# Side-chain changes in a minibinder against a putative pre-16S rRNA nuclease

The target was a putative pre-16S rRNA nuclease from a Chloroflexota bacterium.

Target sequence, possibly one domain of the protein: MALDLGERRIGLAVSGPGSLVLPSGHLLRSKLNEDVQQVLTVARDKSVEGFVVGIPYSLDGAEGVQAKRALGFVKSLEKHTDLPVFSMDERFTSVEAEGLLREAGHQPSRQKGTVDETAAMLILQRFLEQQGE

Starting binder sequence: NFMIRKTKRKLKRVNKIIWKLTLHIMVQEDKGMEGSIKYKTLKAKLKMNLDLSMRTYKILMRLKAEARANQ

A model of the two together, with the target as the first chain:
Amino acid sequence: MALDLGERRIGLAVSGPGSLVLPSGHLLRSKLNEDVQQVLTVARDKSVEGFVVGIPYSLDGAEGVQAKRALGFVKSLEKHTDLPVFSMDERFTSVEAEGLLREAGHQPSRQKGTVDETAAMLILQRFLEQQGE
Amino acid sequence: NFMIRKTKRKLKRVNKIIWKLTLHIMVQEDKGMEGSIKYKTLKAKLKMNLDLSMRTYKILMRLKAEARANQ
Repeated sequence: MALDLGERRIGLAVSGPGSLVLPSGHLLRSKLNEDVQQVLTVARDKSVEGFVVGIPYSLDGAEGVQAKRALGFVKSLEKHTDLPVFSMDERFTSVEAEGLLREAGHQPSRQKGTVDETAAMLILQRFLEQQGE
Repeated sequence: NFMIRKTKRKLKRVNKIIWKLTLHIMVQEDKGMEGSIKYKTLKAKLKMNLDLSMRTYKILMRLKAEARANQ
């Protein structure tokens, strides 16, 4: 399961057979421990085999405030599951997600977590490509 | 093995179609267009391609198992 950690939402994507990438909705953010428990609940419901967390490094590759918060999420998730937890660089994933949605006819909306969900799909797709099949 | 490679290529093509359909469906949902004919058509195409992906995957797994048994 891939996670896109936004300020207000966590975008979710899951893999299916043959490296199929599917959207899995979003979660509203609260406190760290509550967010981790919600993620673990979805992971059990979807019978996932691991996690991929996007890390929003600064444009120069440094660990900014958001990157450090995301790495803290990874650490907390690792403490509460025996499943593998991976990290991936996602500096440009939200911009790419907006571009893909725009090409599909999307006008920008500030409601639903569609951008966050699409970003999670991109994180998962890139992770599966790196697993090199 | 030629059949394994051919089946993998088919699976990748179908999953790429599913990716594109999913993006279009998500755009329709963001617009509130779940009642439209376009949305219902996209959902029907998605279901058909998901079924095809599963069948193709099962064929691939059978071919891989047969290849291992024949070593």

All structures and effects on binding were computed from predicted interfaces, and none was measured.

## D30N

In the prediction, D30N seemed to hurt binding. D30, on the binder's first helix, had rested against target H106 and formed a hydrogen bond with it. Asparagine only grazed target H106, Q111 and T114. Because the two side chains are similar in size, the carboxylate was probably what suited the histidine. The starting design remained the incumbent, the best design so far.

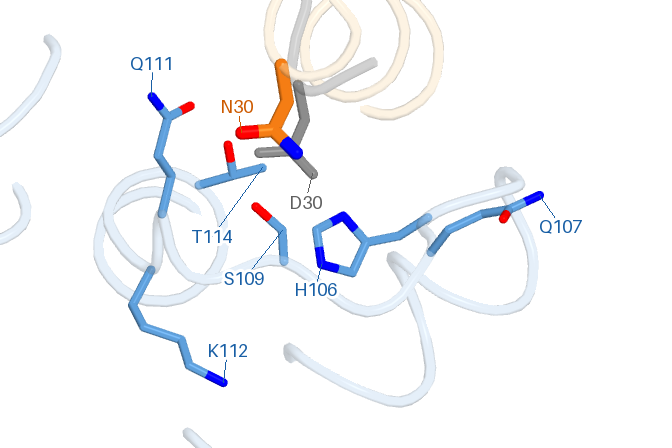
D30N beside target H106, Q111 and T114, with the old side chain in gray, the new one in orange and target residues in blue. Here and below, any dashes link polar atoms that lie close in one sampled model; the text counts only contacts that most of the models share.

## W19L

Computationally, the binder carrying W19L bound less favorably than the incumbent. On the first helix, W19 had spread across target V21, M121, L122 and Q125, whereas leucine reached only M121. Target T118 also exchanged its contact with binder M26 for one with L23. Leucine was presumably too small to cover this largely nonpolar patch, and the change was dropped.

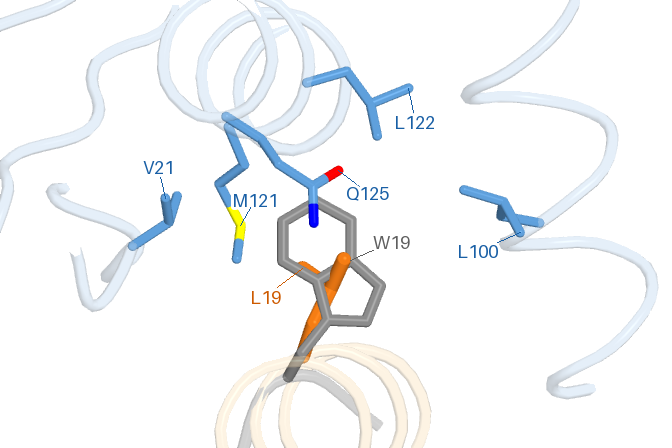
W19L with target V21, M121, L122 and Q125.

## Y57D

Y57D gave a binder predicted to be looser than the incumbent. Y57, on the second helix, had lain against target P17 and G18. Aspartate still touched P17 and hydrogen-bonded to the G18 backbone, but binder M54 lost target P17 and binder M26 lost target T118. The new bond apparently did not compensate for the lost packing, so tyrosine stayed.

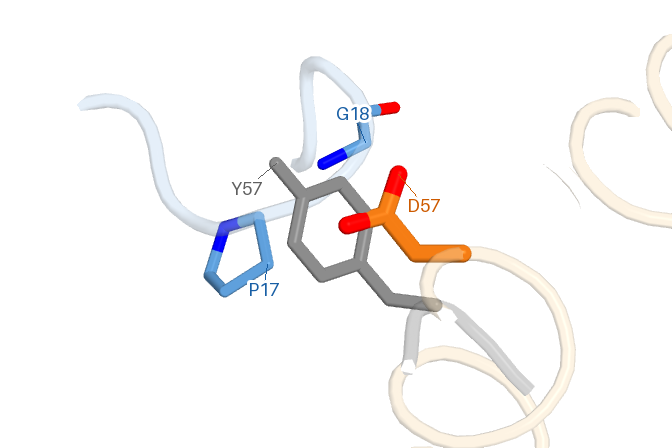
Y57D next to target P17 and G18.

## S53Q

Introduced into this binder, S53Q was a large improvement in predicted binding. The short serine on the second helix had scarcely reached target L20. Glutamine packed against that leucine and formed a hydrogen bond with the backbone of target P17. Its extra length plausibly supplied nonpolar contact while bringing the amide within reach of the main chain. This variant became the incumbent.

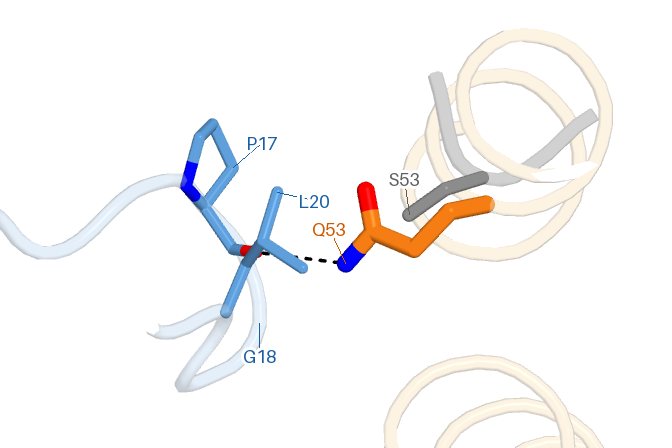
S53Q with target P17, G18 and L20.

## V27S

V27S seemed to hurt modelled binding severely. In the incumbent, V27 on the first helix sat against target A104, G105 and H106, where a target helix gives way to a loop. The variant could not be placed reliably on the target, leaving its contacts unknown. A small polar side chain may have removed important hydrophobic packing. Valine was retained.

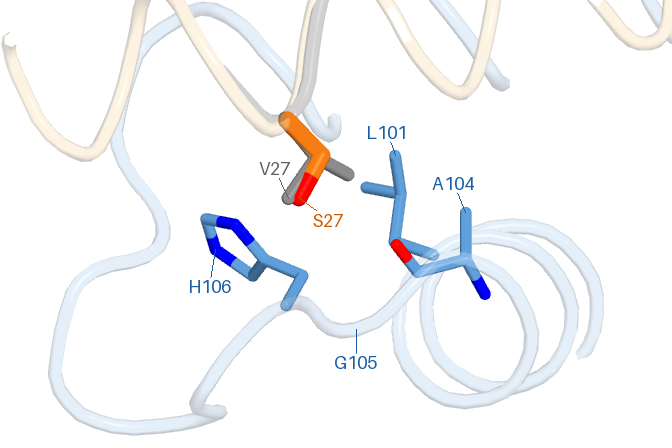
V27S laid onto the earlier design's pose, near target A104, G105 and H106.

## V27P

The binder carrying V27P was computed to bind far less favorably than the incumbent. Again, no dependable arrangement emerged to show what became of the contacts with target A104, G105 and H106. Proline is nonpolar but lacks the backbone amide hydrogen that a helix relies on, so it may have distorted the helix as well as altering the packing. The change was discarded.

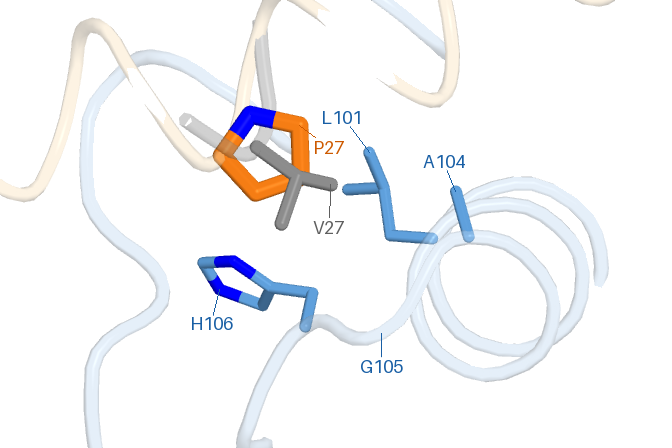
V27P superimposed on the earlier design's pose, with target L101, A104, G105 and H106.

## D30H

With D30H, the binder was expected to hold more loosely than the incumbent. Histidine leaned against target Q111 and gave up both the hydrogen bond and the packing that aspartate had made with target H106. As with D30N, the result suggested that a short acidic group was the better partner for H106. D30 was kept.

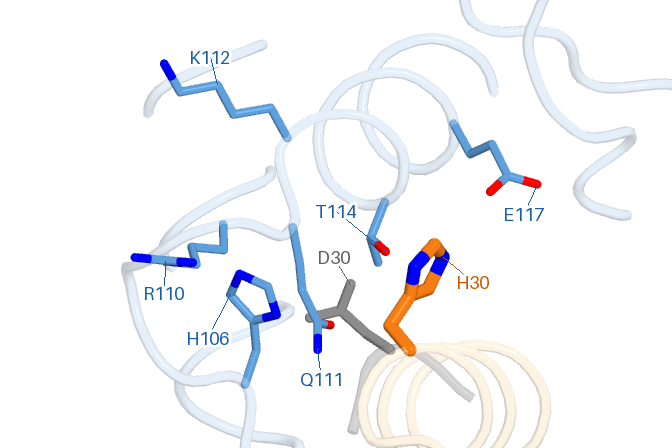
D30H among target H106, Q111, K112 and T114.

## W19F

In this binder, W19F was a neutral change for predicted binding. Phenylalanine covered target V21, M121, L122 and Q125, as tryptophan had, and binder L23 gained contacts with target L100 and T118. A smaller aromatic ring thus appeared sufficient where leucine had not been. Without a clear gain, the incumbent kept W19.

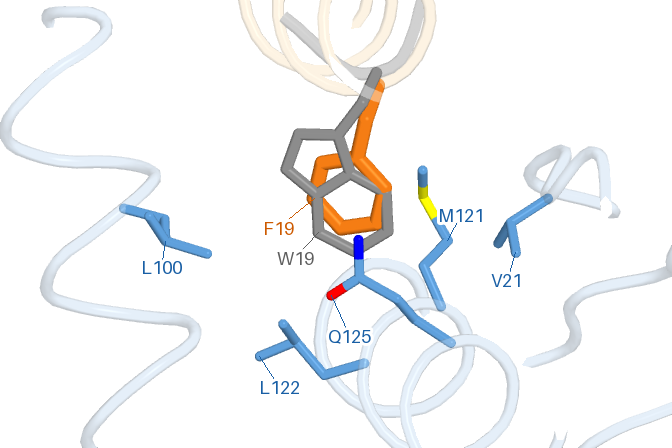
W19F facing target V21, L100, M121, L122 and Q125.

## L11M and W19Y

Together, L11M and W19Y seemed to weaken computed binding greatly. Methionine at position 11 of the first helix touched target G18, as leucine had. Tyrosine kept target V21, M121 and Q125 but lost L122. Its hydroxyl may have been poorly suited to this nonpolar surface, although the effects of the two changes could not be separated. Neither was carried forward.

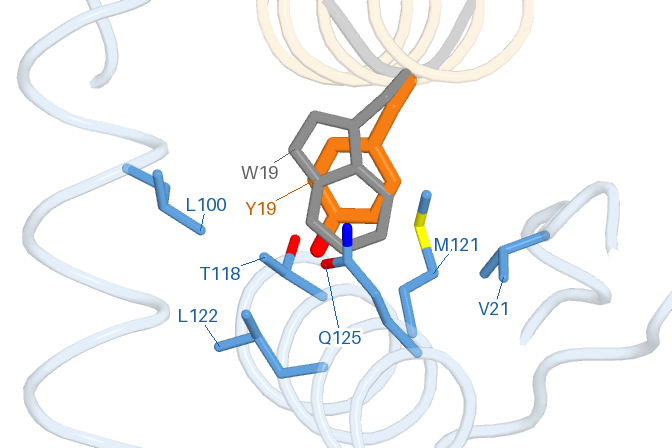
W19Y with target V21, M121, L122 and Q125.

## W19I and D30Q

By computation, the binder carrying W19I and D30Q bound less well than the incumbent. Isoleucine retained target V21, M121 and Q125 but not L122. Glutamine left target H106, packing against Q111 and hydrogen-bonding to T114. Elsewhere, binder L23 gained target L100 and L101, while binder N15 traded packing against target L20 for a bond to the S19 backbone. Either change could have caused the decline, and both were dropped.

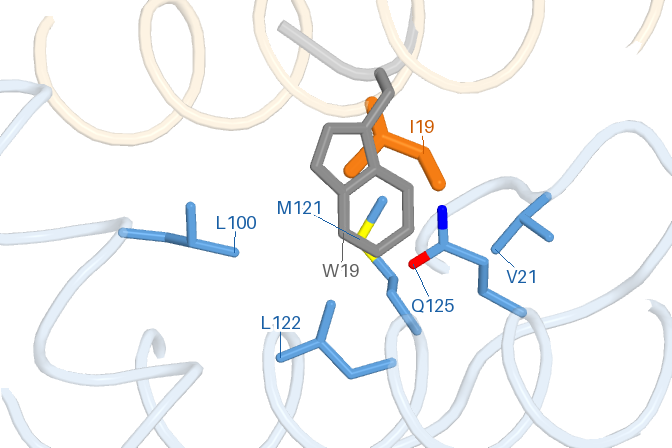
W19I near target V21, L100, M121, L122 and Q125.

## D30R and Y57E

The D30R and Y57E variant was predicted to be far looser than the incumbent. Its position on the target was too uncertain for contacts to be assigned. Arginine reversed the charge that had faced target H106, and glutamate put a charge in place of the ring that had covered target P17 and G18. Either or both might have been responsible, and the incumbent stood.

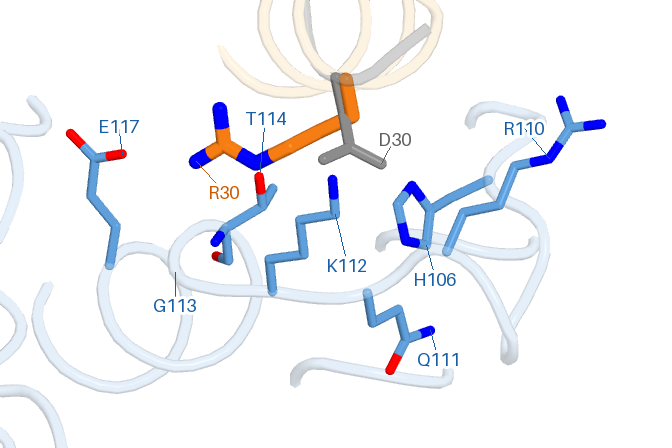
D30R laid onto the earlier design's pose, with target H106, R110, Q111 and K112.

## Y57L

Introduced alone, Y57L was a large setback for predicted binding. Leucine touched target P17 and G18 just as tyrosine had, so the contacts did not explain the loss. Taken with Y57D, the result hinted that a flat aromatic face fitted this proline and glycine surface better than a branched or charged side chain. Y57 remained.

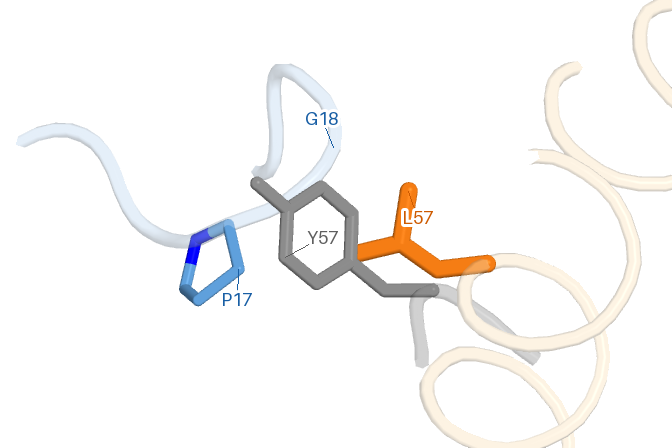
Y57L against target P17 and G18.

## L11H and N15F

L11H with N15F appeared to damage binding heavily in the model. Histidine preserved the contact of binder position 11 with target G18. One helical turn along, phenylalanine lay across target G18, S19 and L20, but could not reproduce the hydrogen bond from asparagine to the G18 backbone. Losing that bond was one possible cause, and greater polarity at position 11 was another. Neither change was kept.

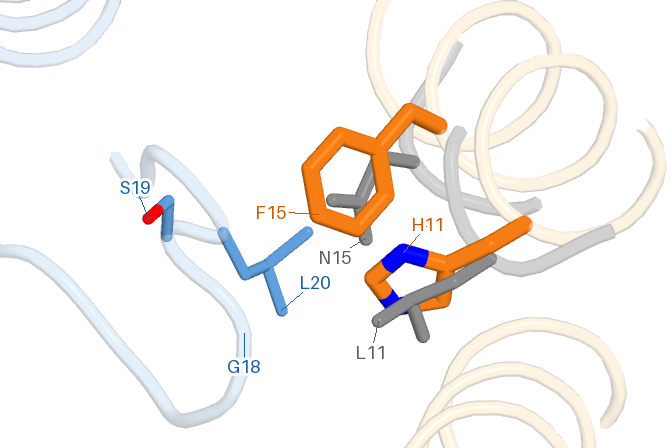
N15F and L11H alongside target G18, S19 and L20.

## W19F and T22N

Computationally, the binder carrying W19F and T22N bound more favorably than the incumbent. Phenylalanine again covered target V21, M121, L122 and Q125, and binder L23 again gained target L100 and T118. On the first helix, T22 had touched target P23 and M121, whereas asparagine touched only P23.

Since W19F alone had been neutral, the gain pointed to T22N, by itself or in concert with F19. The contacts offered no clear reason, though removing the β-branched threonine may have eased local helix packing. Both changes joined S53Q in the new incumbent.

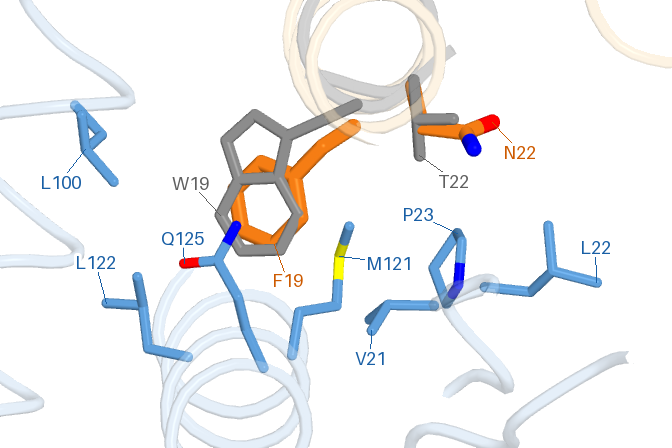
W19F and T22N with target V21, P23, M121, L122 and Q125.

## N15Y and I18F

N15Y and I18F yielded a binder expected to be much looser than the incumbent. Binder N15 had hydrogen-bonded to the backbone of target G18 and S19, and both it and binder I18 had packed against target L20. No trustworthy binding geometry was found for the variant. The bulky rings may have crowded this target strand or cost the backbone bonds. Both changes were rejected.

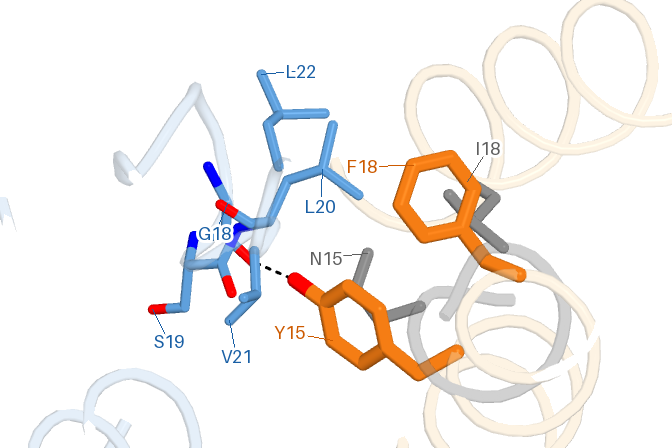
N15Y and I18F overlaid on the earlier design's pose, beside target G18, S19 and L20.

## F19N

Placed in the incumbent, F19N was a major setback for modelled binding. Phenylalanine had bridged V21 on a target strand and M121, L122 and Q125 on a target helix. With asparagine, the complex could not be modelled with confidence. A small polar amide was probably unable to replace that broad hydrophobic contact, and F19 stayed.

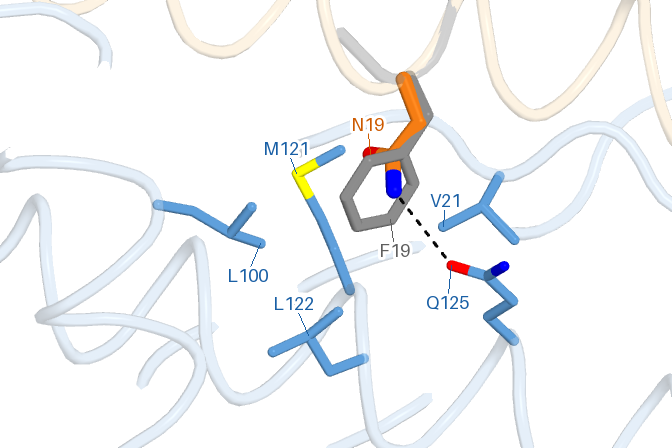
F19N laid onto the earlier design's pose, with target V21, M121, L122 and Q125.

## N22S

N22S seemed to matter little for predicted binding. Serine touched target P23, as asparagine had. Binder L50 gained packing against target L20 while binder N15 lost it, binder M26 left target M121, and binder D30 lost a backbone hydrogen bond to target K112. The amide at position 22 therefore looked dispensable, consistent with the earlier gain having come from removing threonine. The incumbent kept N22.

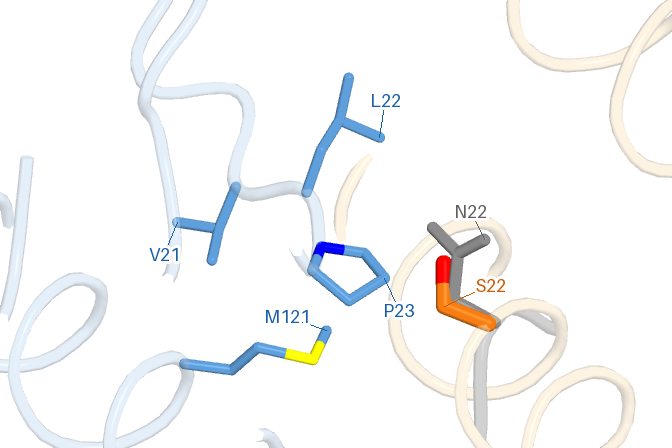
N22S near target V21, L22, P23 and M121.

## F19Y and Y57Q

The binder carrying F19Y and Y57Q was computed to bind much less favorably than the incumbent. Tyrosine at position 19 again met target V21, M121 and Q125 but missed L122. Glutamine at position 57 kept target P17 but lost G18. Both losses could have contributed, as neither change was tested alone, and neither was adopted.

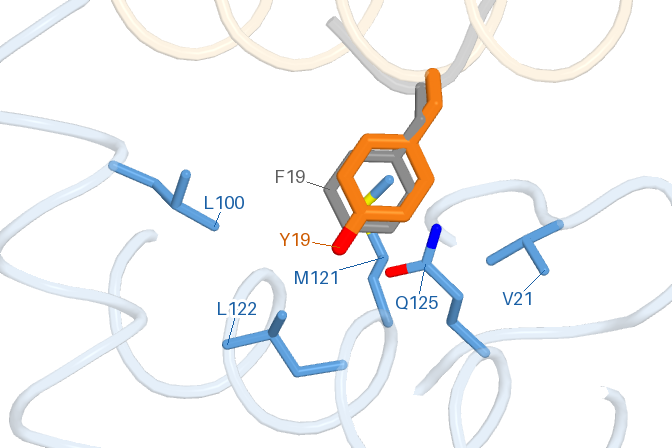
F19Y facing target V21, M121, L122 and Q125.

## The design carrying W19F, T22N and S53Q

The best design overall combined W19F, T22N and S53Q. Its interface was modelled with confidence, and it was predicted to bind far better than the starting binder.

Final sequence: NFMIRKTKRKLKRVNKIIFKLNLHIMVQEDKGMEGSIKYKTLKAKLKMNLDLQMRTYKILMRLKAEARANQ

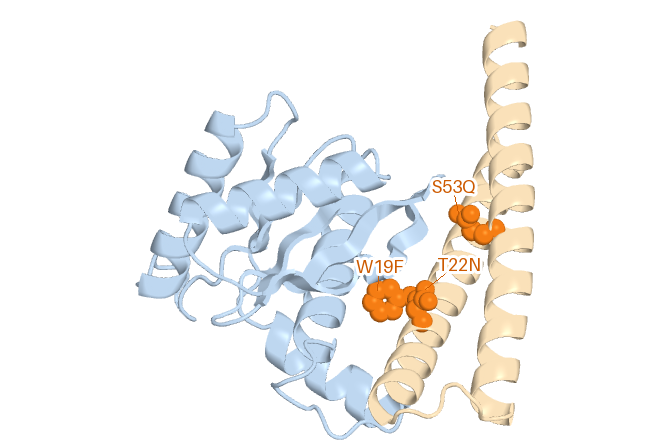
The whole final complex, with the target in pale blue, the binder in pale orange and side chains that differ from the start as orange spheres.

Along the target stretch from P17 to L20, the predictions favored packing combined with hydrogen bonds to the backbone. Glutamine at binder position 53 supplied both and gave the clearest gain. Tyrosine was preferred at binder position 57, over target P17 and G18. Binder L11, N15 and I18 were best left alone, although they were changed only in pairs.

For the patch formed by target V21, M121, L122 and Q125, the predictions favored phenylalanine or tryptophan at binder position 19. Alongside F19, asparagine or serine suited binder position 22, next to target P23. Further along the helix, they favored valine at position 27 against target A104 to H106, and aspartate at position 30 bonded to target H106.

The changes to avoid, on these predictions, were leucine or asparagine at binder position 19, serine or proline at 27, loss of the carboxylate at 30 and loss of the ring at 57. Tyrosine or isoleucine at 19 and aromatic residues at 15 and 18 were also suspect, but appeared only together with other changes.